# A minibinder on the helix and strand edge of a Roseibacillus thioesterase

The surface that this minibinder covers on a thioesterase from Roseibacillus consists of the edge of a β-strand, a neighbouring helix and the adjoining loops. The 74-residue binder pairs its third strand with that edge and lays its first helix and a long loop alongside. All structures and outcomes described here are computed predictions, and none comes from an assay.

Target sequence: MAWSYRRQVTFPETDASGRVHFTSVLKWAEEAEHQFLAEKGIAVLTPEGGWPRVGVQCDYRLPFAFGDEFEVELVLAQMGRKSLRWSFRILNVSSDVAAEGEMTTVFVEQGEATEIPQAVRALLDE

Starting binder: QSLFLAALEAALALLAERGISNFEGYGPYDNPEEDFDADEIIDYRGHRFRVKIRVREDENGDYPIYFSIRLEDQ

Predicted starting complex, target first:
């Protein structure tokens, strides 16, 4: 079952033409990942570390406009030793896949990429 | 992590400033748009990013945007 995150496009996310820049699409994917972690009780940031993003790739196919609702479907595609690979699809108001891609985050503790603790792995598997 | 996110956003902003004169970055276009390719290394506050952008006309005459951004600090 795909987890999803939903909100509306805000005015600052649009330009003079009323369209949404691809960098906003990246931010939406990040918002979804942060919400996913929060719902599983996994801290996004601590004084000692977090989940820095180290890569993103995306196809952006269909436009969004101010006030459009969008839905990010997010899947944890791979749990590596120190990293997570996420797949995402972003649906528009017509439920078409307007964007889709992957992103990679790395677990960092005390300033260094470290192995994901088993307790955290267990939360991610729930 | 906010440092990595800020660096990524700044790298994207610098790429947008560097002469993507035919690439606006705003949604797919269905009117005349040139094919566009970029594969650039961007340094921002000690972090190195590799940014790839590809725009190609698809079967429907639309111009979807592919992009890839990777931190390469080695």

Each variant carries one binder mutation and is compared with the incumbent, the best design so far.

## The paired strand and the outer loop

N31Q is predicted to be neutral. Neither asparagine nor the longer glutamine makes steady contact from this loop position. Binder Asp30 gains packing against target Arg19, but the starting design remains the incumbent.

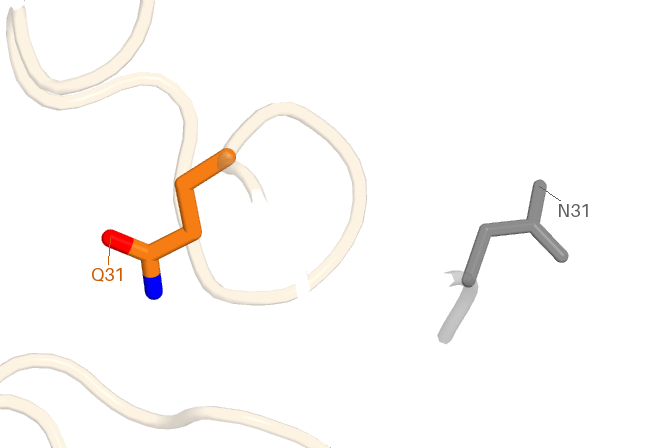
N31Q, with the old binder laid onto the new pose; close-ups show the old side chain in gray, the new in orange and any nearby target residues in blue. In every panel, a dashed line is a polar contact in that particular model; the text goes by what most predictions agree on, which may be fewer bonds.

I65V, in the third strand, is also predicted to be neutral. Valine keeps the backbone hydrogen bond to target Tyr60 but, being one carbon smaller, loses the packing against it, while binder Ile69 gains contact with target Val56. The Tyr60 packing seems dispensable in this setting.

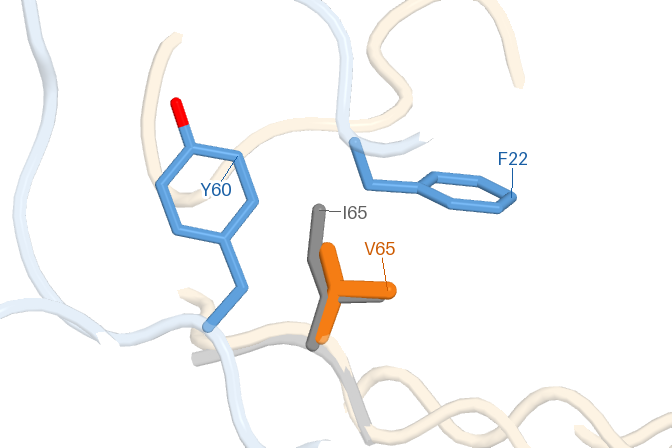
I65V beside target Phe22 and Tyr60.

Further along the strand, the prediction for L71V is neutral. Both leucine and valine pack against target Val54 and form a backbone hydrogen bond with it, so the smaller side chain appears sufficient. Added contacts elsewhere, including binder Tyr66 against target Asp59, bring no net advantage.

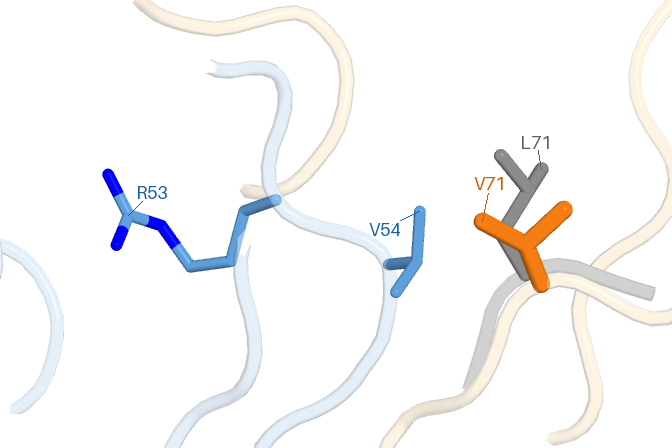
L71V beside target Arg53 and Val54.

Y29P is predicted to be beneficial, and the variant becomes the incumbent. Neither residue touches the target steadily, so contacts do not explain the gain. Proline restricts backbone rotation and may help hold the preceding stretch of binder loop in the shape that meets the target.

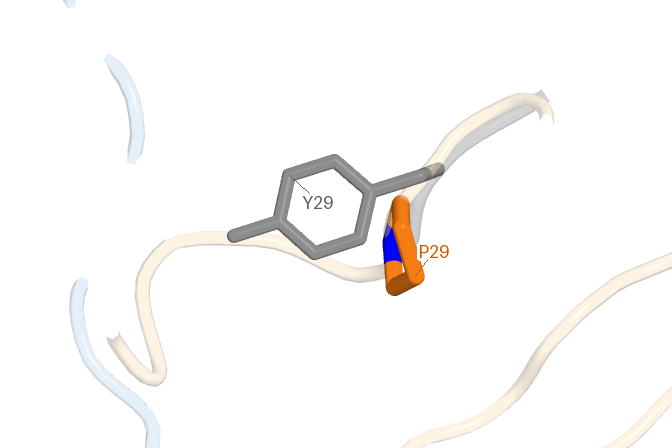
Y29P, with no target residue near enough to be drawn.

## The loop contacts and their periphery

F23V is predicted to be deleterious. Binder Phe23 rests against target Phe22, whereas valine only grazes that residue and target His21, and binder Ile65 loses its packing on target Tyr60. A short, branched side chain probably cannot reach far enough to replace the contact between two aromatic residues.

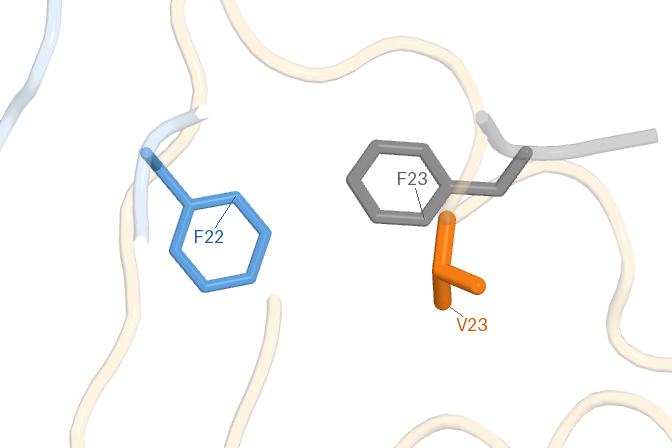
F23V beside target Phe22.

Just before the third strand, P64N has a deleterious predicted effect. Asparagine packs against target Arg61 as proline does, and binder Phe67 gains contact with target Val25. However, binder Glu24 and Gly27 lose their hydrogen bonds to target His21 and Val20, and binder Pro28 leaves target Pro63. The rigidity of proline may support the fit of the long loop.

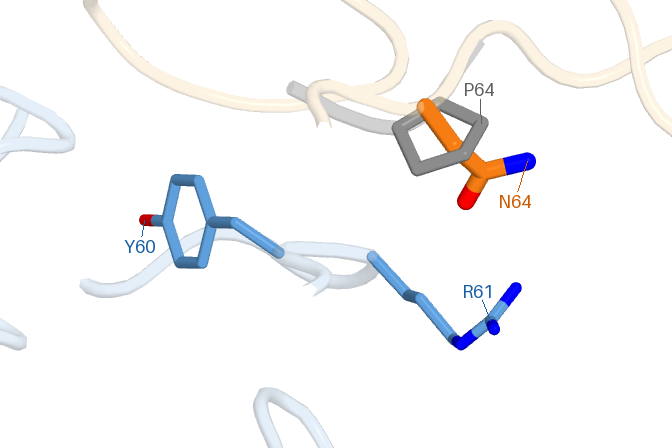
P64N beside target Tyr60 and Arg61.

The charge reversal R45E is predicted to be neutral and is not kept. This loop position has no steady target contact with either charge, which probably accounts for its tolerance.

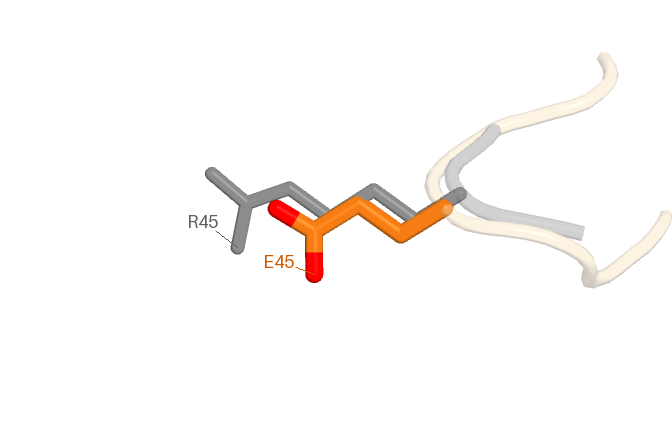
R45E, with no target residue within drawing range.

For P28A, the prediction is deleterious. Binder Pro28 nestles against target Tyr60, Arg61, Leu62 and Pro63, and alanine holds none of these contacts. Binder Tyr26 takes over the last three but leaves target Asp15, and the loop's hydrogen bonds to target His21 and Phe22 disappear. The proline ring seems both to supply a nonpolar surface and to position the loop.

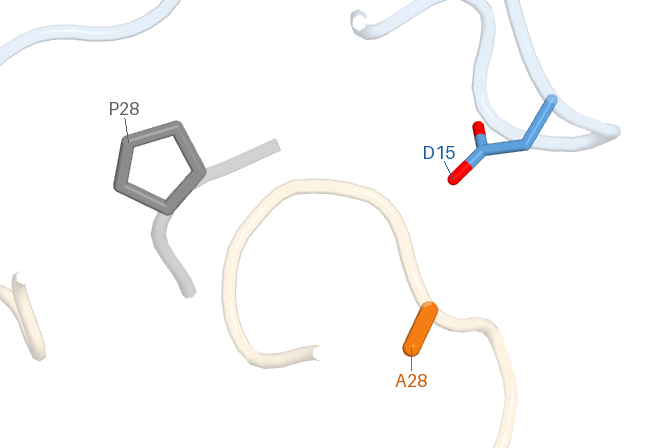
P28A near target Asp15, with the old binder laid onto the new pose.

Near the binder's amino terminus, S2L is predicted to be deleterious. Neither serine nor leucine makes steady contact in this comparison, and binder Glu9 even gains a salt bridge to target Lys27. The contacts leave this result unexplained.

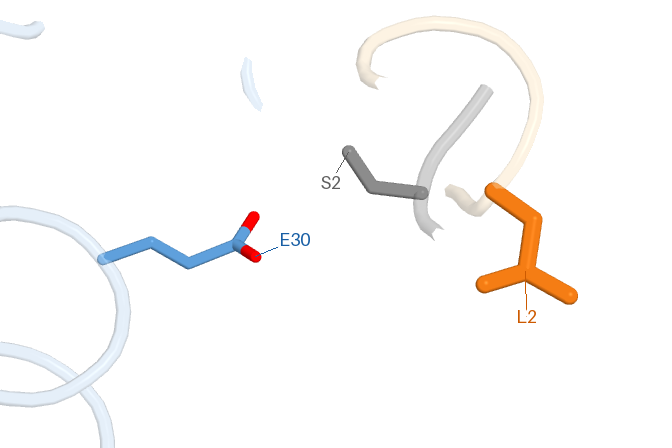
S2L beside target Glu30.

G25P, in the long loop, is predicted to be deleterious. Binder Gly25 forms a backbone hydrogen bond with target Phe22, while proline lies against target Tyr60 and Arg61 instead. The flanking bonds to target His21 and Val20 are lost too. Proline lacks both an amide hydrogen and glycine's conformational freedom, so the loop probably cannot keep its original path.

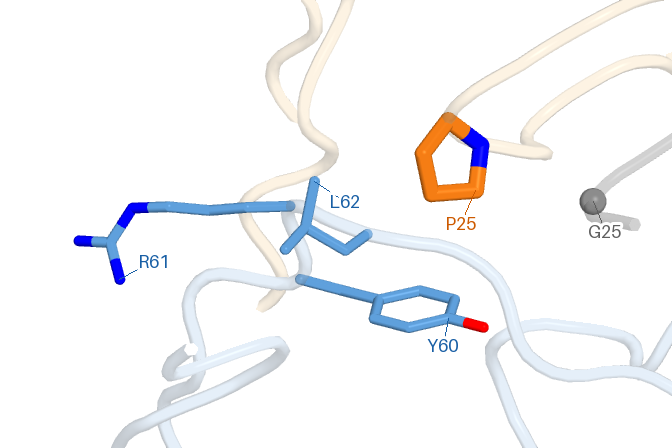
G25P with target Tyr60, Arg61 and Leu62, the old binder laid onto the new pose.

The predicted effect of I65H is deleterious. Histidine preserves the backbone bond to target Tyr60 but not the packing. Valine gave up that packing without penalty, so the likelier cause is that a polar ring disturbs the binder's long loop, which loses its hydrogen bonds to target His21 and Phe22 and its contact with target Asp15.

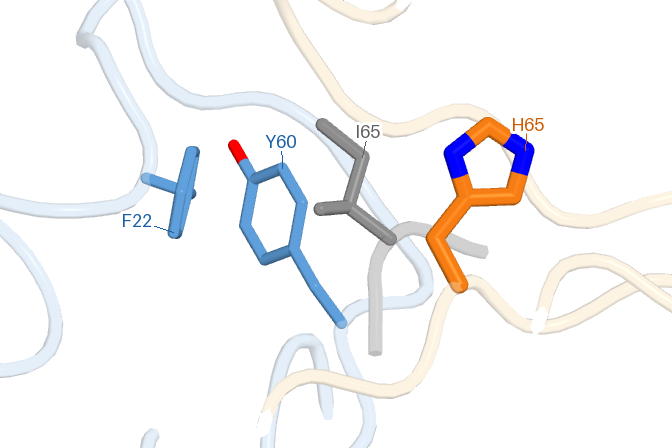
I65H beside target Phe22 and Tyr60.

## The binder's first helix

F4I is predicted to be beneficial and joins Y29P in the incumbent. Binder Phe4 touches target Leu26 and the stretch from Arg53 to Val56, whereas isoleucine touches only target Arg53, Val54 and Gly55. Since the footprint shrinks, the gain may reflect fit, with a compact aliphatic group sitting against the target strand more easily than a bulky ring.

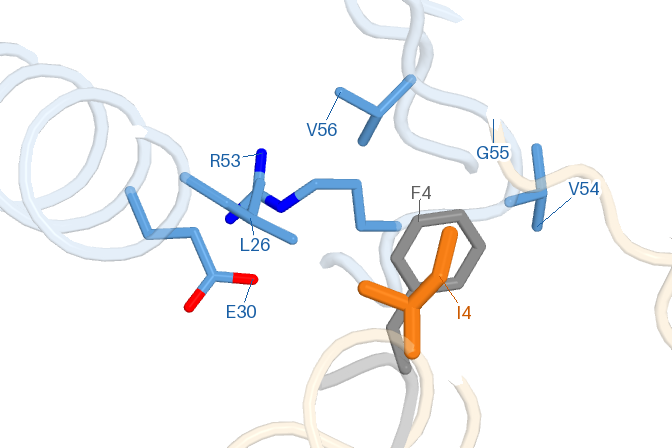
F4I among target Leu26, Glu30, Arg53, Val54, Gly55 and Val56.

Two residues along, A6R is neutral in the prediction and is not carried forward. Neither alanine nor arginine engages the target steadily, suggesting that this side of the helix leaves room for a long, charged side chain.

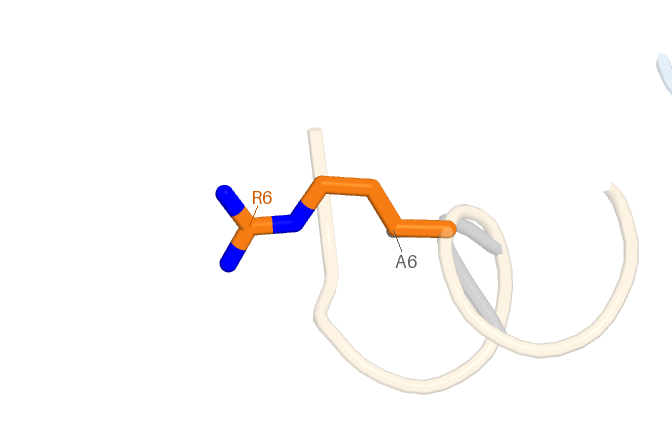
A6R, with no target residue close enough to show.

## The backbone pairings and the surface around target Phe22

P64N, now made in the incumbent carrying F4I/Y29P, is again predicted to be deleterious. Contact with target Arg61 survives, but binder Glu24 and Gly25 lose their hydrogen bonds to target His21 and Phe22, and binder Leu8 comes away from target Phe22. A new backbone bond from binder Phe23 to target His21 does not compensate. In both backgrounds the losses fall away from the mutation, which points to a structural role for binder Pro64.

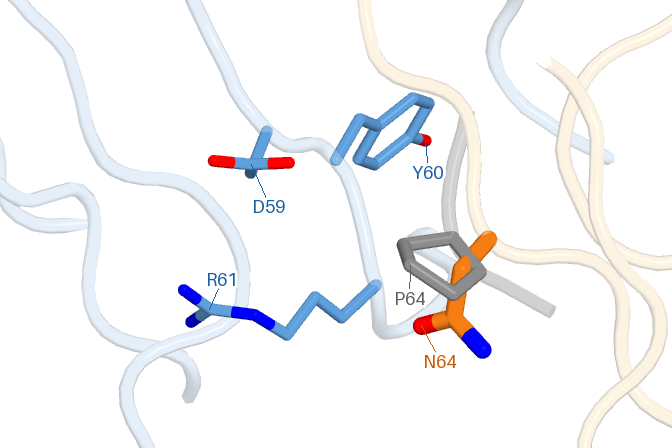
P64N beside target Asp59, Tyr60 and Arg61.

G25Q is predicted to be deleterious. The backbone bond to target Phe22 is lost, glutamine merely brushes target His21, and binder Ile65 no longer packs against target Tyr60. Glutamine has the amide hydrogen that proline lacks, so the two variants together suggest that glycine's small size or flexibility is what matters.

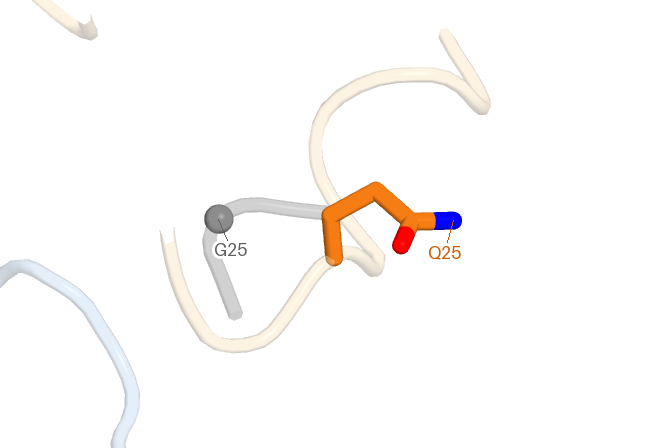
G25Q, with the old binder laid onto the new pose and no target residue near enough to be drawn.

In the third strand, I69Q is predicted to be strongly deleterious. Binder Ile69 shares a backbone hydrogen bond with target Val56, but the glutamine variant cannot be placed reliably on the target, so its contacts are unknown. Glutamine could in principle make the same bond. A hydrophobic, β-branched side chain may therefore be needed to stabilize the strand or the binder's fold.

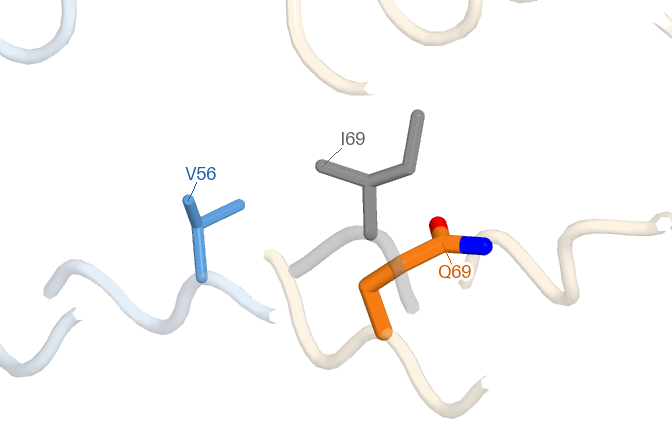
I69Q beside target Val56.

L8A is predicted to be neutral, leaving the incumbent in place. Binder Leu8 packs against target Phe22 and Thr23, which alanine scarcely reaches, and other packing is lost, including binder Phe67 on target Cys58. New contacts may offset this: binder Gln1 and Ser2 form hydrogen bonds with target Lys27 and Glu30, respectively, and binder Leu5 trades contact with target Thr23 for Glu30.

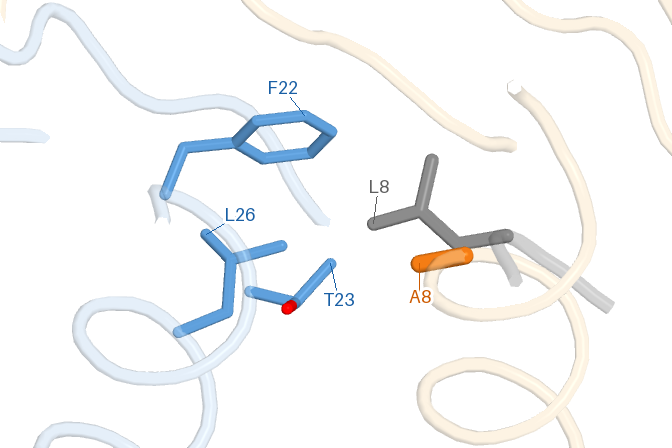
L8A beside target Phe22, Thr23 and Leu26.

## The interface as a whole

The best design carries F4I/Y29P. Together these mutations are predicted to be strongly beneficial relative to the start, and the interface is modelled with confidence.

Final binder: QSLILAALEAALALLAERGISNFEGYGPPDNPEEDFDADEIIDYRGHRFRVKIRVREDENGDYPIYFSIRLEDQ

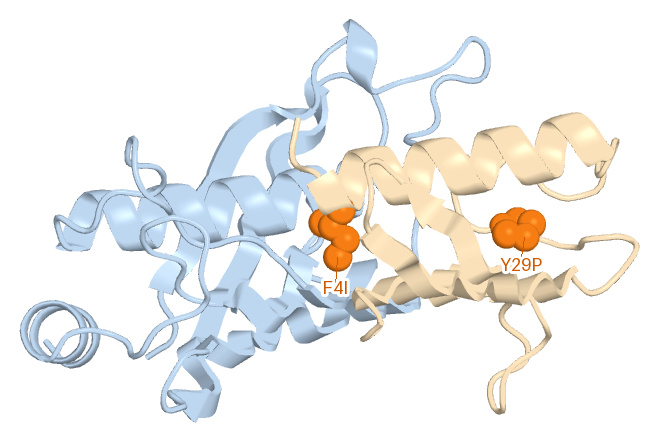
The final complex, with the target in pale blue, the binder in pale orange and the side chains changed by F4I/Y29P as orange spheres.

The predictions favor a binder that extends the target's sheet, pairing binder residues 65, 67, 69 and 71 with target Tyr60, Cys58, Val56 and Val54. Nonpolar side chains suit this strand. Valine is tolerated at binder positions 65 and 71, while histidine at 65 and especially glutamine at 69 are disfavored.

Target Phe22 is the centre of a hydrophobic cluster formed with binder Leu8, Leu12, Phe23, Ile65 and Phe67. On the binder, phenylalanine is preferred to valine at position 23, although position 8 can shrink to alanine. Beside the target strand, isoleucine is preferred to phenylalanine at binder position 4.

In the binder's loops, the predictions favor glycine at 25 and proline at 28, 29 and 64, an arrangement that keeps the backbone hydrogen-bonded to target Val20, His21 and Phe22. Binder positions 6, 31 and 45 tolerate the substitutions tried, but serine is preferred to leucine at 2. Mutations that displace the long loop are best avoided, even when the mutated residue keeps its own contact or finds new ones.